The target is a protein from Alphaproteobacteria, annotated as containing a calcium/calmodulin-dependent protein kinase II association domain. The site lies across several strands and a nearby loop, and it mixes hydrophobic side chains with polar and charged ones. The binder is a nanobody.

Target sequence, possibly one domain of the protein: MNEIKDLPAVWLDHLARKDLSGILSLYAEEAALMPTLRNKLHKTPVERKEYFEFFLSFPDLHGVVINQYSRSYGDVAINTGVYKFIFLRQEEEIEIFARFSFTYKKEKGRWLIIDHHSSAFPEGV

Starting nanobody: QVQLVESGGGLVRPGGSLRLSCAASGSIEDILENGWYRQAPGKQRELVARIYQSGATEYADSVKGRFTISRDNAKNAVYLQMNSLKPEDTAVYYCNARGEENYQSKYWGQGTQVTVSS

Structure prediction before any mutation:
């Protein structure tokens, strides 16, 4: 049984293993995804699949949770925090820090993502 | 601004142990990650270990199982326990930190020498 605070790390584990079906299974059918590396809102299973096919293609992609704040409200829960993605581009290691919010709903005994927002740290101010 | 000072380096025989310390002081912002890097003469600086605010850690392959990074938030200190030292671990060791507000830049210490030799 995964506690709420463990769920972002589970998501990152699927990412590191390039486990497309596994990572997609974490999302509810009507989940909203606003991902780090694309500008559009992804609302359908097909759109989410297309995004993760793109994202999982990055060589040596993996990530780590930097910090998080977990809250639960009955059958709804929220993790908010920062993670870092690391991958290779042209043999150089690239780091992307991103702020995340995962909203979950408990369905049939499982916590499923119903909303996921991820945005890069602000650039230059 | 965060100021970092390393200590604990020295001369040790192969198979020995050392514990490096990195103390932080000055104006403090939330620190997202701390790390230890090393640089041998004529080589580029390389990552040894990282620890994140969450407590998660990462290690270079060459030190896994021998080195342990840890963090003591009450003391604003980061440690590198180095066991089973080898001559190839000889280097200047630098600690660093990356702050939340200045995450594009790292704060660096001045370094501490570790020499593994018989």
């Amino acid at each position: 049984m995964n506690e709420i605070k463990d769920l972002p790390a589970v998501w990152l584990d699927h990412l590191a293993r390039k486990d497309l079906s596994g990572i997609l299974s974490l999302y509810a059918e009507e989940a909203a995804l606003m991902p780090t590396l694309r500008n559009k809102l992804h609302k359908t299973p097909v759109e989410r699949k297309e995004y993760f096919e793109f994202f999982l293609s990055f060589p040596d992609l993996h990530g780590v949770v930097i910090n998080q704040y977990s809250r639960s409200y009955g059958d709804v829960a929220i993790n908010t925090g920062v993670y870092k993605f690391i991958f290779l581009r042209q043999e150089e290691e690239i780091e992307i820090f991103a702020r995340f919010s995962f909203t979950y709903k408990k369905e049939k005994g499982r916590w499923l993502i119903i909303d996921h927002h991820s945005s890069a740290f602000p650039e230059g101010v | 601004q965060v100021q970092l000072v390393e200590s604990g380096g020295g001369l040790v025989r192969p198979g020995g142990s050392l514990r490096l310390s990195c103390a932080a002081s000055g104006s403090i912002e939330d620190i997202l990650e701390n790390g230890w890097y090393r640089q041998a003469p004529g080589k580029q600086r390389e990552l040894v270990a990282r620890i994140y605010q969450s407590g998660a850690t990462e290690y270079a392959d060459s030190v896994k199982g021998r080195f342990t990074i840890s963090r003591d938030n009450a003391k604003n200190a980061v440690y590198l326990q180095m066991n089973s030292l080898k001559p190839e671990d000889t280097a200047v060791y630098y600690c660093n930190a990356r702050g939340e507000e200045n995450y594009q830049s790292k704060y660096w210490g001045q370094g501490t020498q570790v020499t593994v030799s018989s």

Residues are numbered sequentially along each chain, without an antibody numbering scheme. At the outset, the nanobody's CDR2 lies along target residues Val64 to Asn67, while CDR1 and CDR3 meet the target's Phe97 and Phe121. The target's Lys84, Glu93 and Glu95 put charge in between.

Every structure and every change in binding here is computed rather than measured. Each trial mutates the baseline, meaning the best design so far.

## Trial 1: Position 99

In our computational screen, p.Gly99Thr is predicted to strengthen binding, and it becomes the baseline. Neither residue makes a steady contact with the target from this CDR3 position, so contacts don't explain the gain. Threonine is much less flexible than glycine and may help the loop hold its shape.

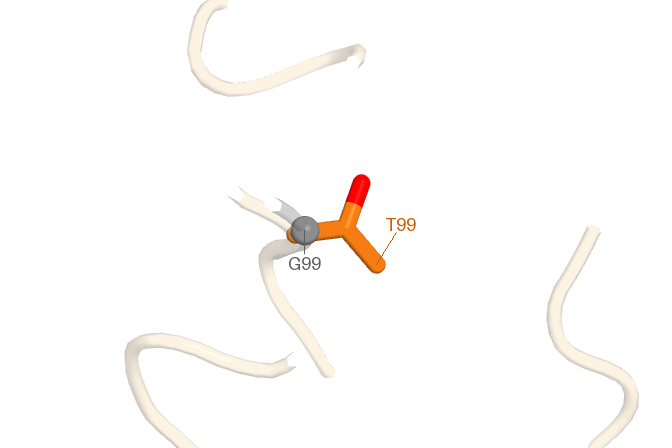
Close-up of p.Gly99Thr, with the old side chain gray and the new one orange; target residues, blue in these close-ups, are too distant to appear here. Throughout, dashed lines are the polar contacts of just the one model drawn; the text follows the consensus of the predictions, so the two can differ.

## Trial 2: Position 100

Versus the baseline, p.Glu100Gln is expected to bind about equally well. The CDR3 glutamate only grazes the target's Phe121, and glutamine brushes Phe121 and Asn67. With so little contact, removing the charge seems to matter little. Glu100 stays.

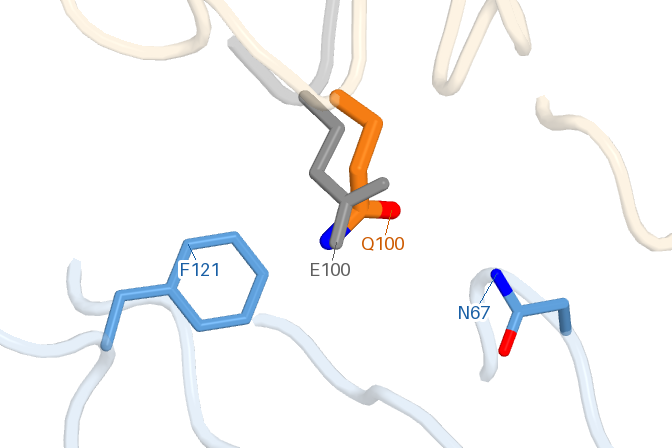
Close-up of p.Glu100Gln with target residues Asn67 and Phe121.

## Trial 3: Position 98

Here's the deal with p.Arg98Met: it is predicted to bind worse. In CDR3, Arg98 forms a salt bridge with the target's Glu95 and rests against Phe97, though it also sits near the positive Lys84. Methionine keeps only the Phe97 contact.

The nanobody's Arg50 picks up a bridge to Glu95, but its Tyr103 loses touch with Phe97. That disturbed aromatic packing may be part of the cost. The mutation is dropped.

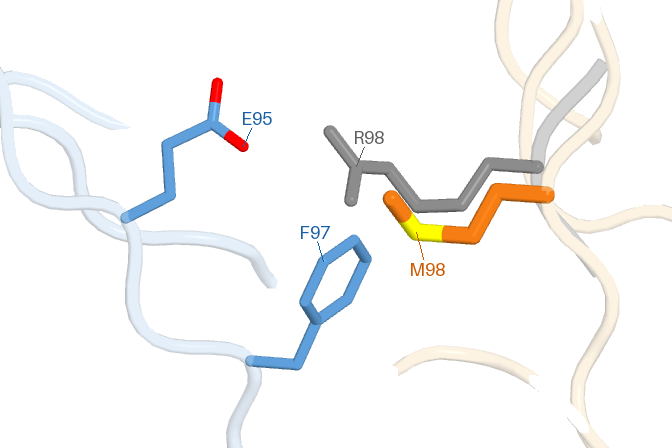
Close-up of p.Arg98Met with target residues Glu95 and Phe97.

## Trial 4: Position 52

The screen predicts that p.Tyr52Leu weakens binding sharply. Tyr52, in CDR2, lies against the target's Val64, Ile66 and Lys84 and hydrogen bonds to that lysine. The leucine variant yields no reliable model of the complex, so its contacts are unknown. Leucine is hydrophobic too, but it lacks the broad ring and hydroxyl that plausibly suit this mixed surface. Tyr52 stays.

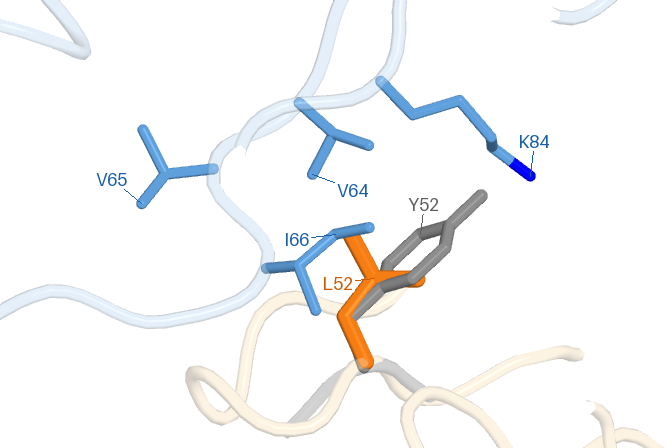
Close-up of p.Tyr52Leu, laid onto the baseline's pose, with target residues Val64, Val65, Ile66 and Lys84.

## Trial 5: Positions 98 and 104

Against the baseline, p.Arg98Ala/p.Gln104Arg is predicted to bind better, and both CDR3 mutations are carried forward. Ala98 gives up the salt bridge to the target's Glu95 and hardly reaches Phe97, but it also removes a positive charge near Lys84. Arg104 loses the glutamine's hydrogen bond to the target's Glu123 and makes no steady contact in this model.

Elsewhere, the nanobody's Arg50 now bridges to both Glu93 and Glu95, while its Lys106 comes near the like-charged Lys84. Arginine is evidently not essential at 98. A small residue may let its neighbors settle in a way methionine doesn't, but neither mutation can be credited alone.

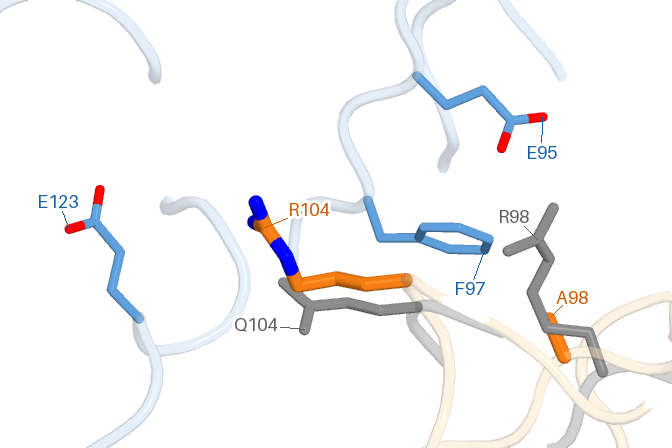
Close-up of p.Arg98Ala/p.Gln104Arg with target residues Glu95, Phe97 and Glu123.

## Trial 6: Position 33

The p.Glu33Tyr variant is predicted to bind far worse. Glu33, in CDR1, forms a salt bridge with the target's Lys84, despite lying close to the negative Glu95. Tyrosine trades that bridge for packing against Phe97.

The nanobody also loses the bridges from Arg50 to the target's Glu93 and from Lys106 to Glu95. This suggests that Glu33 supports a wider network of charges, which an extra ring cannot replace. It stays.

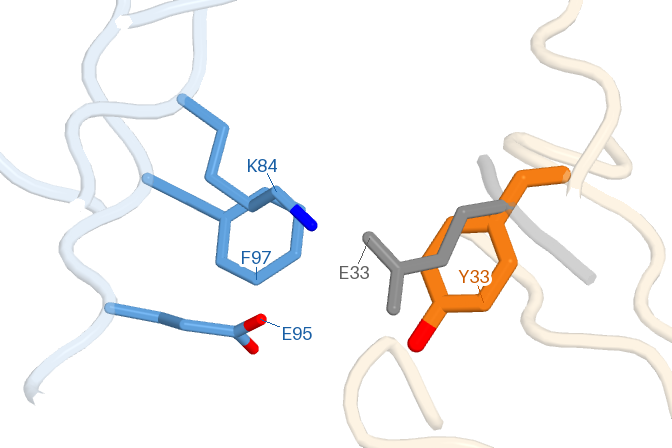
Close-up of p.Glu33Tyr with target residues Lys84, Glu95 and Phe97.

## Trial 7: Positions 32 and 52

In the screen, p.Leu32Met/p.Tyr52Trp is predicted to weaken binding. In CDR1, methionine touches the same target residues as leucine: Ile66, Phe97 and Phe121. Tryptophan likewise keeps the tyrosine's packing on Val64, Ile66 and Lys84, but the hydrogen bond to Lys84 disappears. That bond is the visible loss, although a poorer fit of either side chain could contribute. Neither is kept.

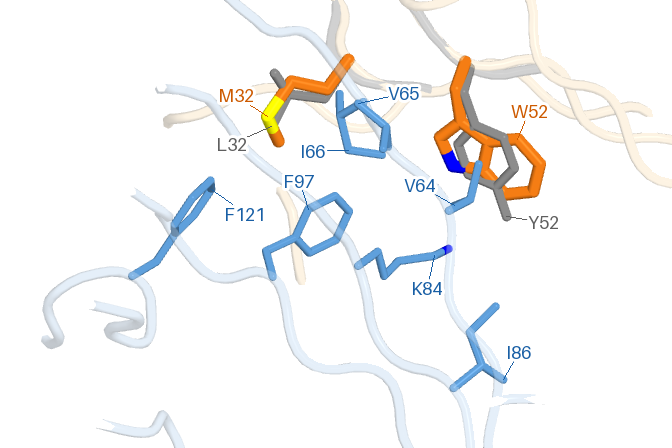
Close-up of p.Leu32Met/p.Tyr52Trp with target residues including Val64, Ile66, Lys84, Phe97 and Phe121.

## Trial 8: Position 100

Compared with the baseline, p.Glu100Pro is expected to bind better, and it is adopted. Glu100 has no steady target contact in this baseline, and proline only skims the target's Phe121. So light a touch hardly explains the gain. Proline restricts the backbone and may hold CDR3 in a useful conformation.

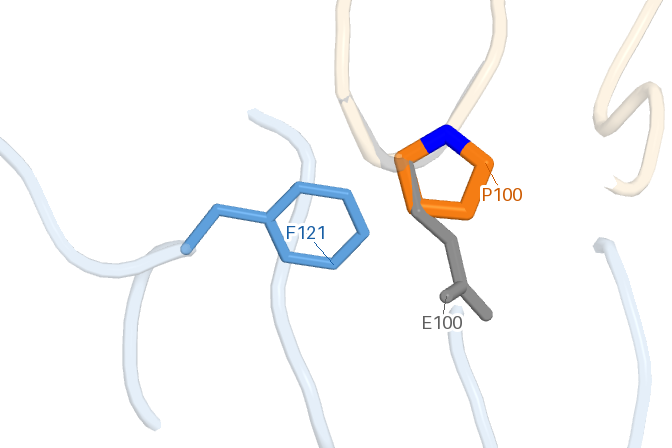
Close-up of p.Glu100Pro with target residue Phe121.

## Trial 9: Position 54

With p.Ser54Asn, predicted binding is about the same. Ser54, in CDR2, hydrogen bonds to the backbone of the target's Val65, makes a backbone-to-backbone hydrogen bond with Ile66, and packs against that isoleucine. Asparagine reproduces all of this, so either small polar residue appears to suit the strand. The baseline keeps serine.

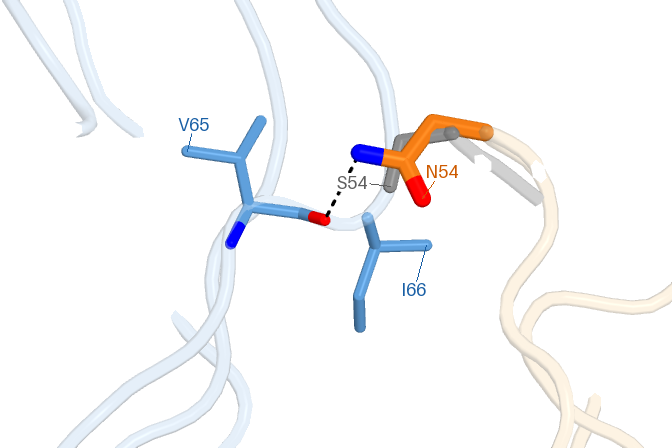
Close-up of p.Ser54Asn with target residues Val65 and Ile66.

## Trial 10: Position 100

Our screen predicts that p.Pro100Asp greatly weakens binding. Proline's only contact is a faint one with the target's Phe121, and the aspartate variant has no dependable pose to inspect. Charge alone is an unlikely explanation, since glutamate and glutamine perform alike here. Losing proline's rigidity while placing a carboxylate close to the backbone may unsettle the loop. Pro100 stays.

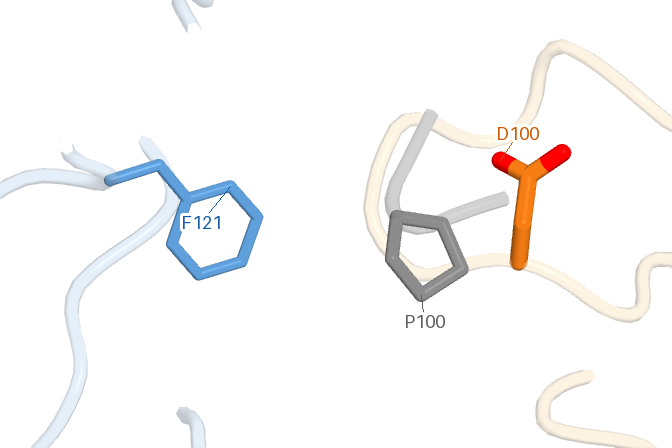
Close-up of p.Pro100Asp with target residue Phe121.

## Trial 11: Positions 32 and 103

Versus the baseline, p.Leu32Gln/p.Tyr103Trp is predicted to bind far worse. Gln32 abandons leucine's packing on the target's Ile66, Phe97 and Phe121 and hydrogen bonds to Asn67 instead. In CDR3, Trp103 keeps the tyrosine's contacts with Phe97 and Phe121 and adds Ile66, but loses a hydrogen bond to the backbone of Pro122.

The pose shifts, CDR2's contacts rearrange, and the nanobody's Arg50 loses its bridge to the target's Glu93. Pulling leucine off the hydrophobic patch is a likely cause, though this pair cannot separate the two effects. Both mutations are dropped.

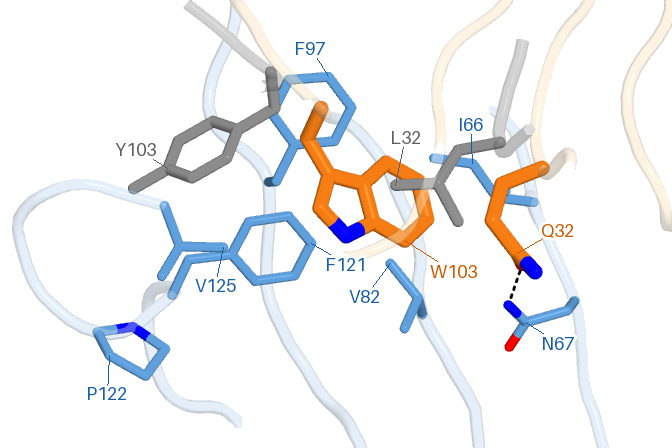
Close-up of p.Leu32Gln/p.Tyr103Trp with target residues including Ile66, Asn67, Phe97, Phe121 and Pro122.

## Trial 12: Position 32

The story with p.Leu32Glu is a large predicted loss of binding. Like glutamine, glutamate leaves the target's Ile66, Phe97 and Phe121 for a hydrogen bond to Asn67. The salt bridges from the nanobody's Glu33 to Lys84 and from Arg50 to Glu93 also go.

This time position 32 changes alone, which strengthens the inference that the patch needs a hydrophobic partner there. Leu32 stays.

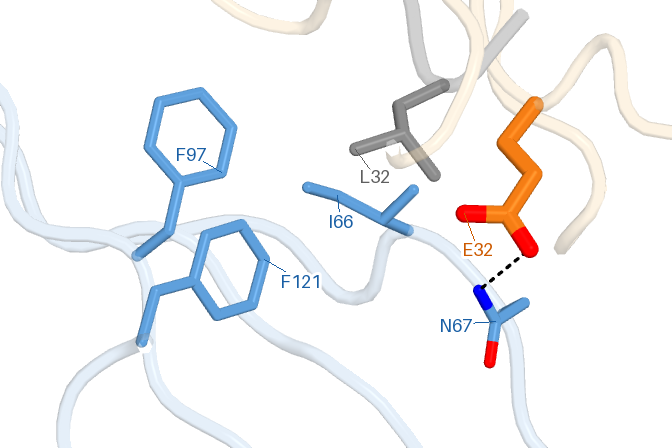
Close-up of p.Leu32Glu with target residues Ile66, Asn67, Phe97 and Phe121.

## Trial 13: Position 56

In the screen, p.Ala56Ser is predicted to leave binding essentially unchanged. Both residues only graze the target's Val64 from CDR2, and the added hydroxyl finds no partner on the target. The baseline keeps alanine.

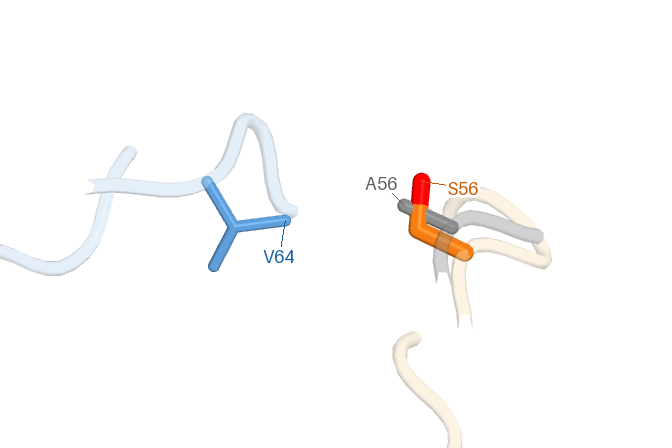
Close-up of p.Ala56Ser with target residue Val64.

## Trial 14: Positions 50, 52 and 53

Next to the baseline, p.Arg50Lys/p.Tyr52Phe/p.Gln53Tyr is expected to bind far worse, and no trustworthy pose emerges. In the baseline's CDR2, Arg50 bridges to the target's Glu93 and Glu95, Tyr52 hydrogen bonds to Lys84, and Gln53 packs on Ile66 and hydrogen bonds to Asn67.

Lysine keeps the charge but lacks arginine's broad guanidinium group, phenylalanine lacks the hydroxyl, and tyrosine replaces an amide with a bulky ring. Any of these could matter, and none is kept.

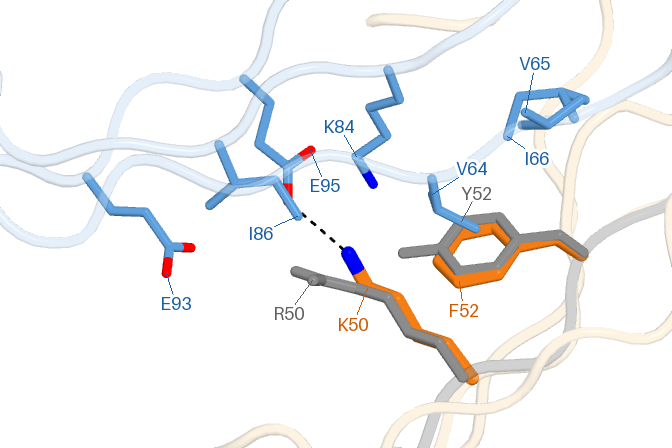
Close-up of p.Arg50Lys and p.Tyr52Phe with target residues including Val64, Ile66, Lys84, Glu93 and Glu95.

## Trial 15: Positions 28, 56 and 103

As for p.Ile28Thr/p.Ala56Ser/p.Tyr103Trp, it is predicted to bind better, and all three mutations join the baseline. Position 28, in CDR1, has no steady target contact before or after, and Ser56 still just brushes the target's Val64. Trp103 trades the hydrogen bond to Pro122's backbone for packing on that proline, while holding on to Phe97 and Phe121. The nanobody's Gln53 gains packing on Asn67, and its Glu58 comes near the like-charged Glu93.

Since p.Ala56Ser is neutral alone, the larger ring is a plausible source of the gain, but Thr28 cannot be ruled out. With Leu32 in place, tryptophan is at least tolerated, which points to Gln32 as the trouble in trial 11.

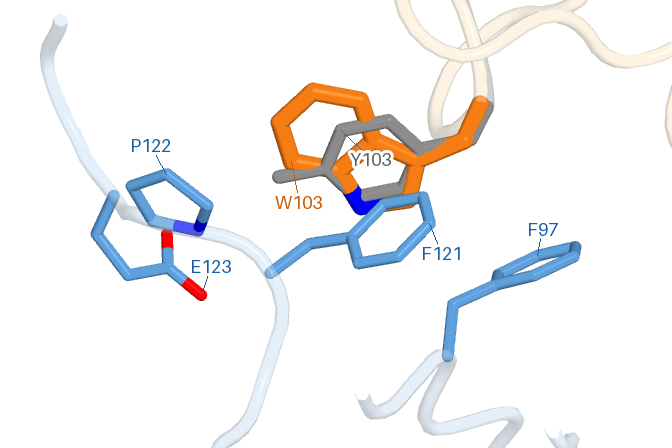
Close-up of p.Tyr103Trp with target residues Phe97, Phe121, Pro122 and Glu123.

## Trial 16: Position 54

Our screen predicts that p.Ser54Thr weakens binding. Threonine still packs on the target's Ile66 but loses serine's hydrogen bonds to the backbone of Val65 and Ile66. The nanobody's Gln53 also stops packing on Asn67. Asparagine fits here, so size alone is probably not the problem. Threonine branches right beside the backbone, which may spoil the geometry against the strand. Ser54 stays.

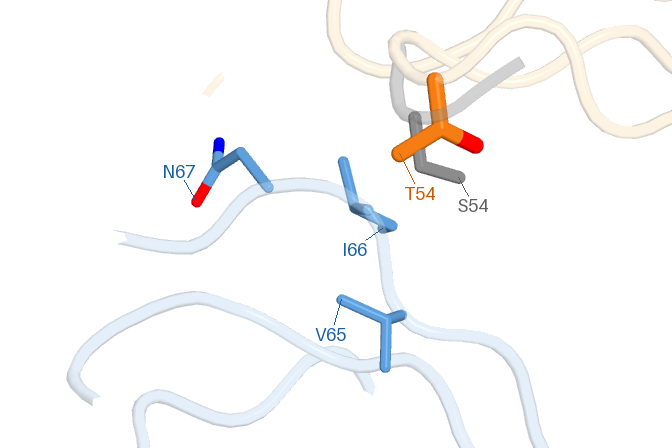
Close-up of p.Ser54Thr with target residues Val65, Ile66 and Asn67.

## The resulting design

The best design overall comes from trial 15 and carries p.Ile28Thr/p.Ala56Ser/p.Arg98Ala/p.Gly99Thr/p.Glu100Pro/p.Tyr103Trp/p.Gln104Arg. It is predicted to bind far better than the starting nanobody, with a confidently modelled interface. In this model, Arg104 also forms a salt bridge with the target's Glu123.

Final sequence: QVQLVESGGGLVRPGGSLRLSCAASGSTEDILENGWYRQAPGKQRELVARIYQSGSTEYADSVKGRFTISRDNAKNAVYLQMNSLKPEDTAVYYCNAATPENWRSKYWGQGTQVTVSS

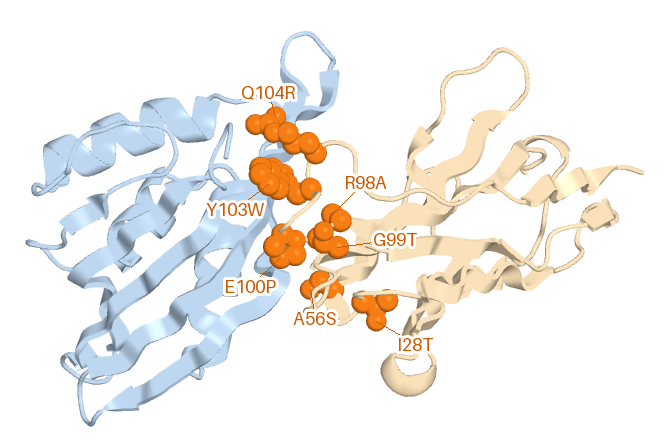
The final complex, with the target pale blue, the nanobody pale orange and the side chains that differ from the start as orange spheres.

## What this target wants

The predictions favor hydrophobic cover for the target's Ile66, Phe97 and Phe121, supplied by leucine at nanobody position 32 and a large aromatic at 103. Along the target's Val64 to Asn67, they favor tyrosine at 52, which both packs and hydrogen bonds to Lys84, and serine or asparagine at 54 to engage the backbone. Gln53 adds a hydrogen bond to Asn67, though it is never tested alone.

The modelled charges pair up as well: the nanobody's Glu33 with the target's Lys84, Arg50 with Glu93 and Glu95, Lys106 with Glu95, and Arg104 with Glu123. Of these, only Glu33 is replaced on its own. In CDR3, threonine at 99 and proline at 100 are favored despite little or no contact, perhaps because they shape the loop.

The predictions argue against a polar or charged residue at 32, tyrosine at 33, leucine at 52, threonine at 54, methionine at 98 and aspartate at 100. Above all, they favor keeping the hydrophobic patch covered and the target's Lys84 paired with polar partners.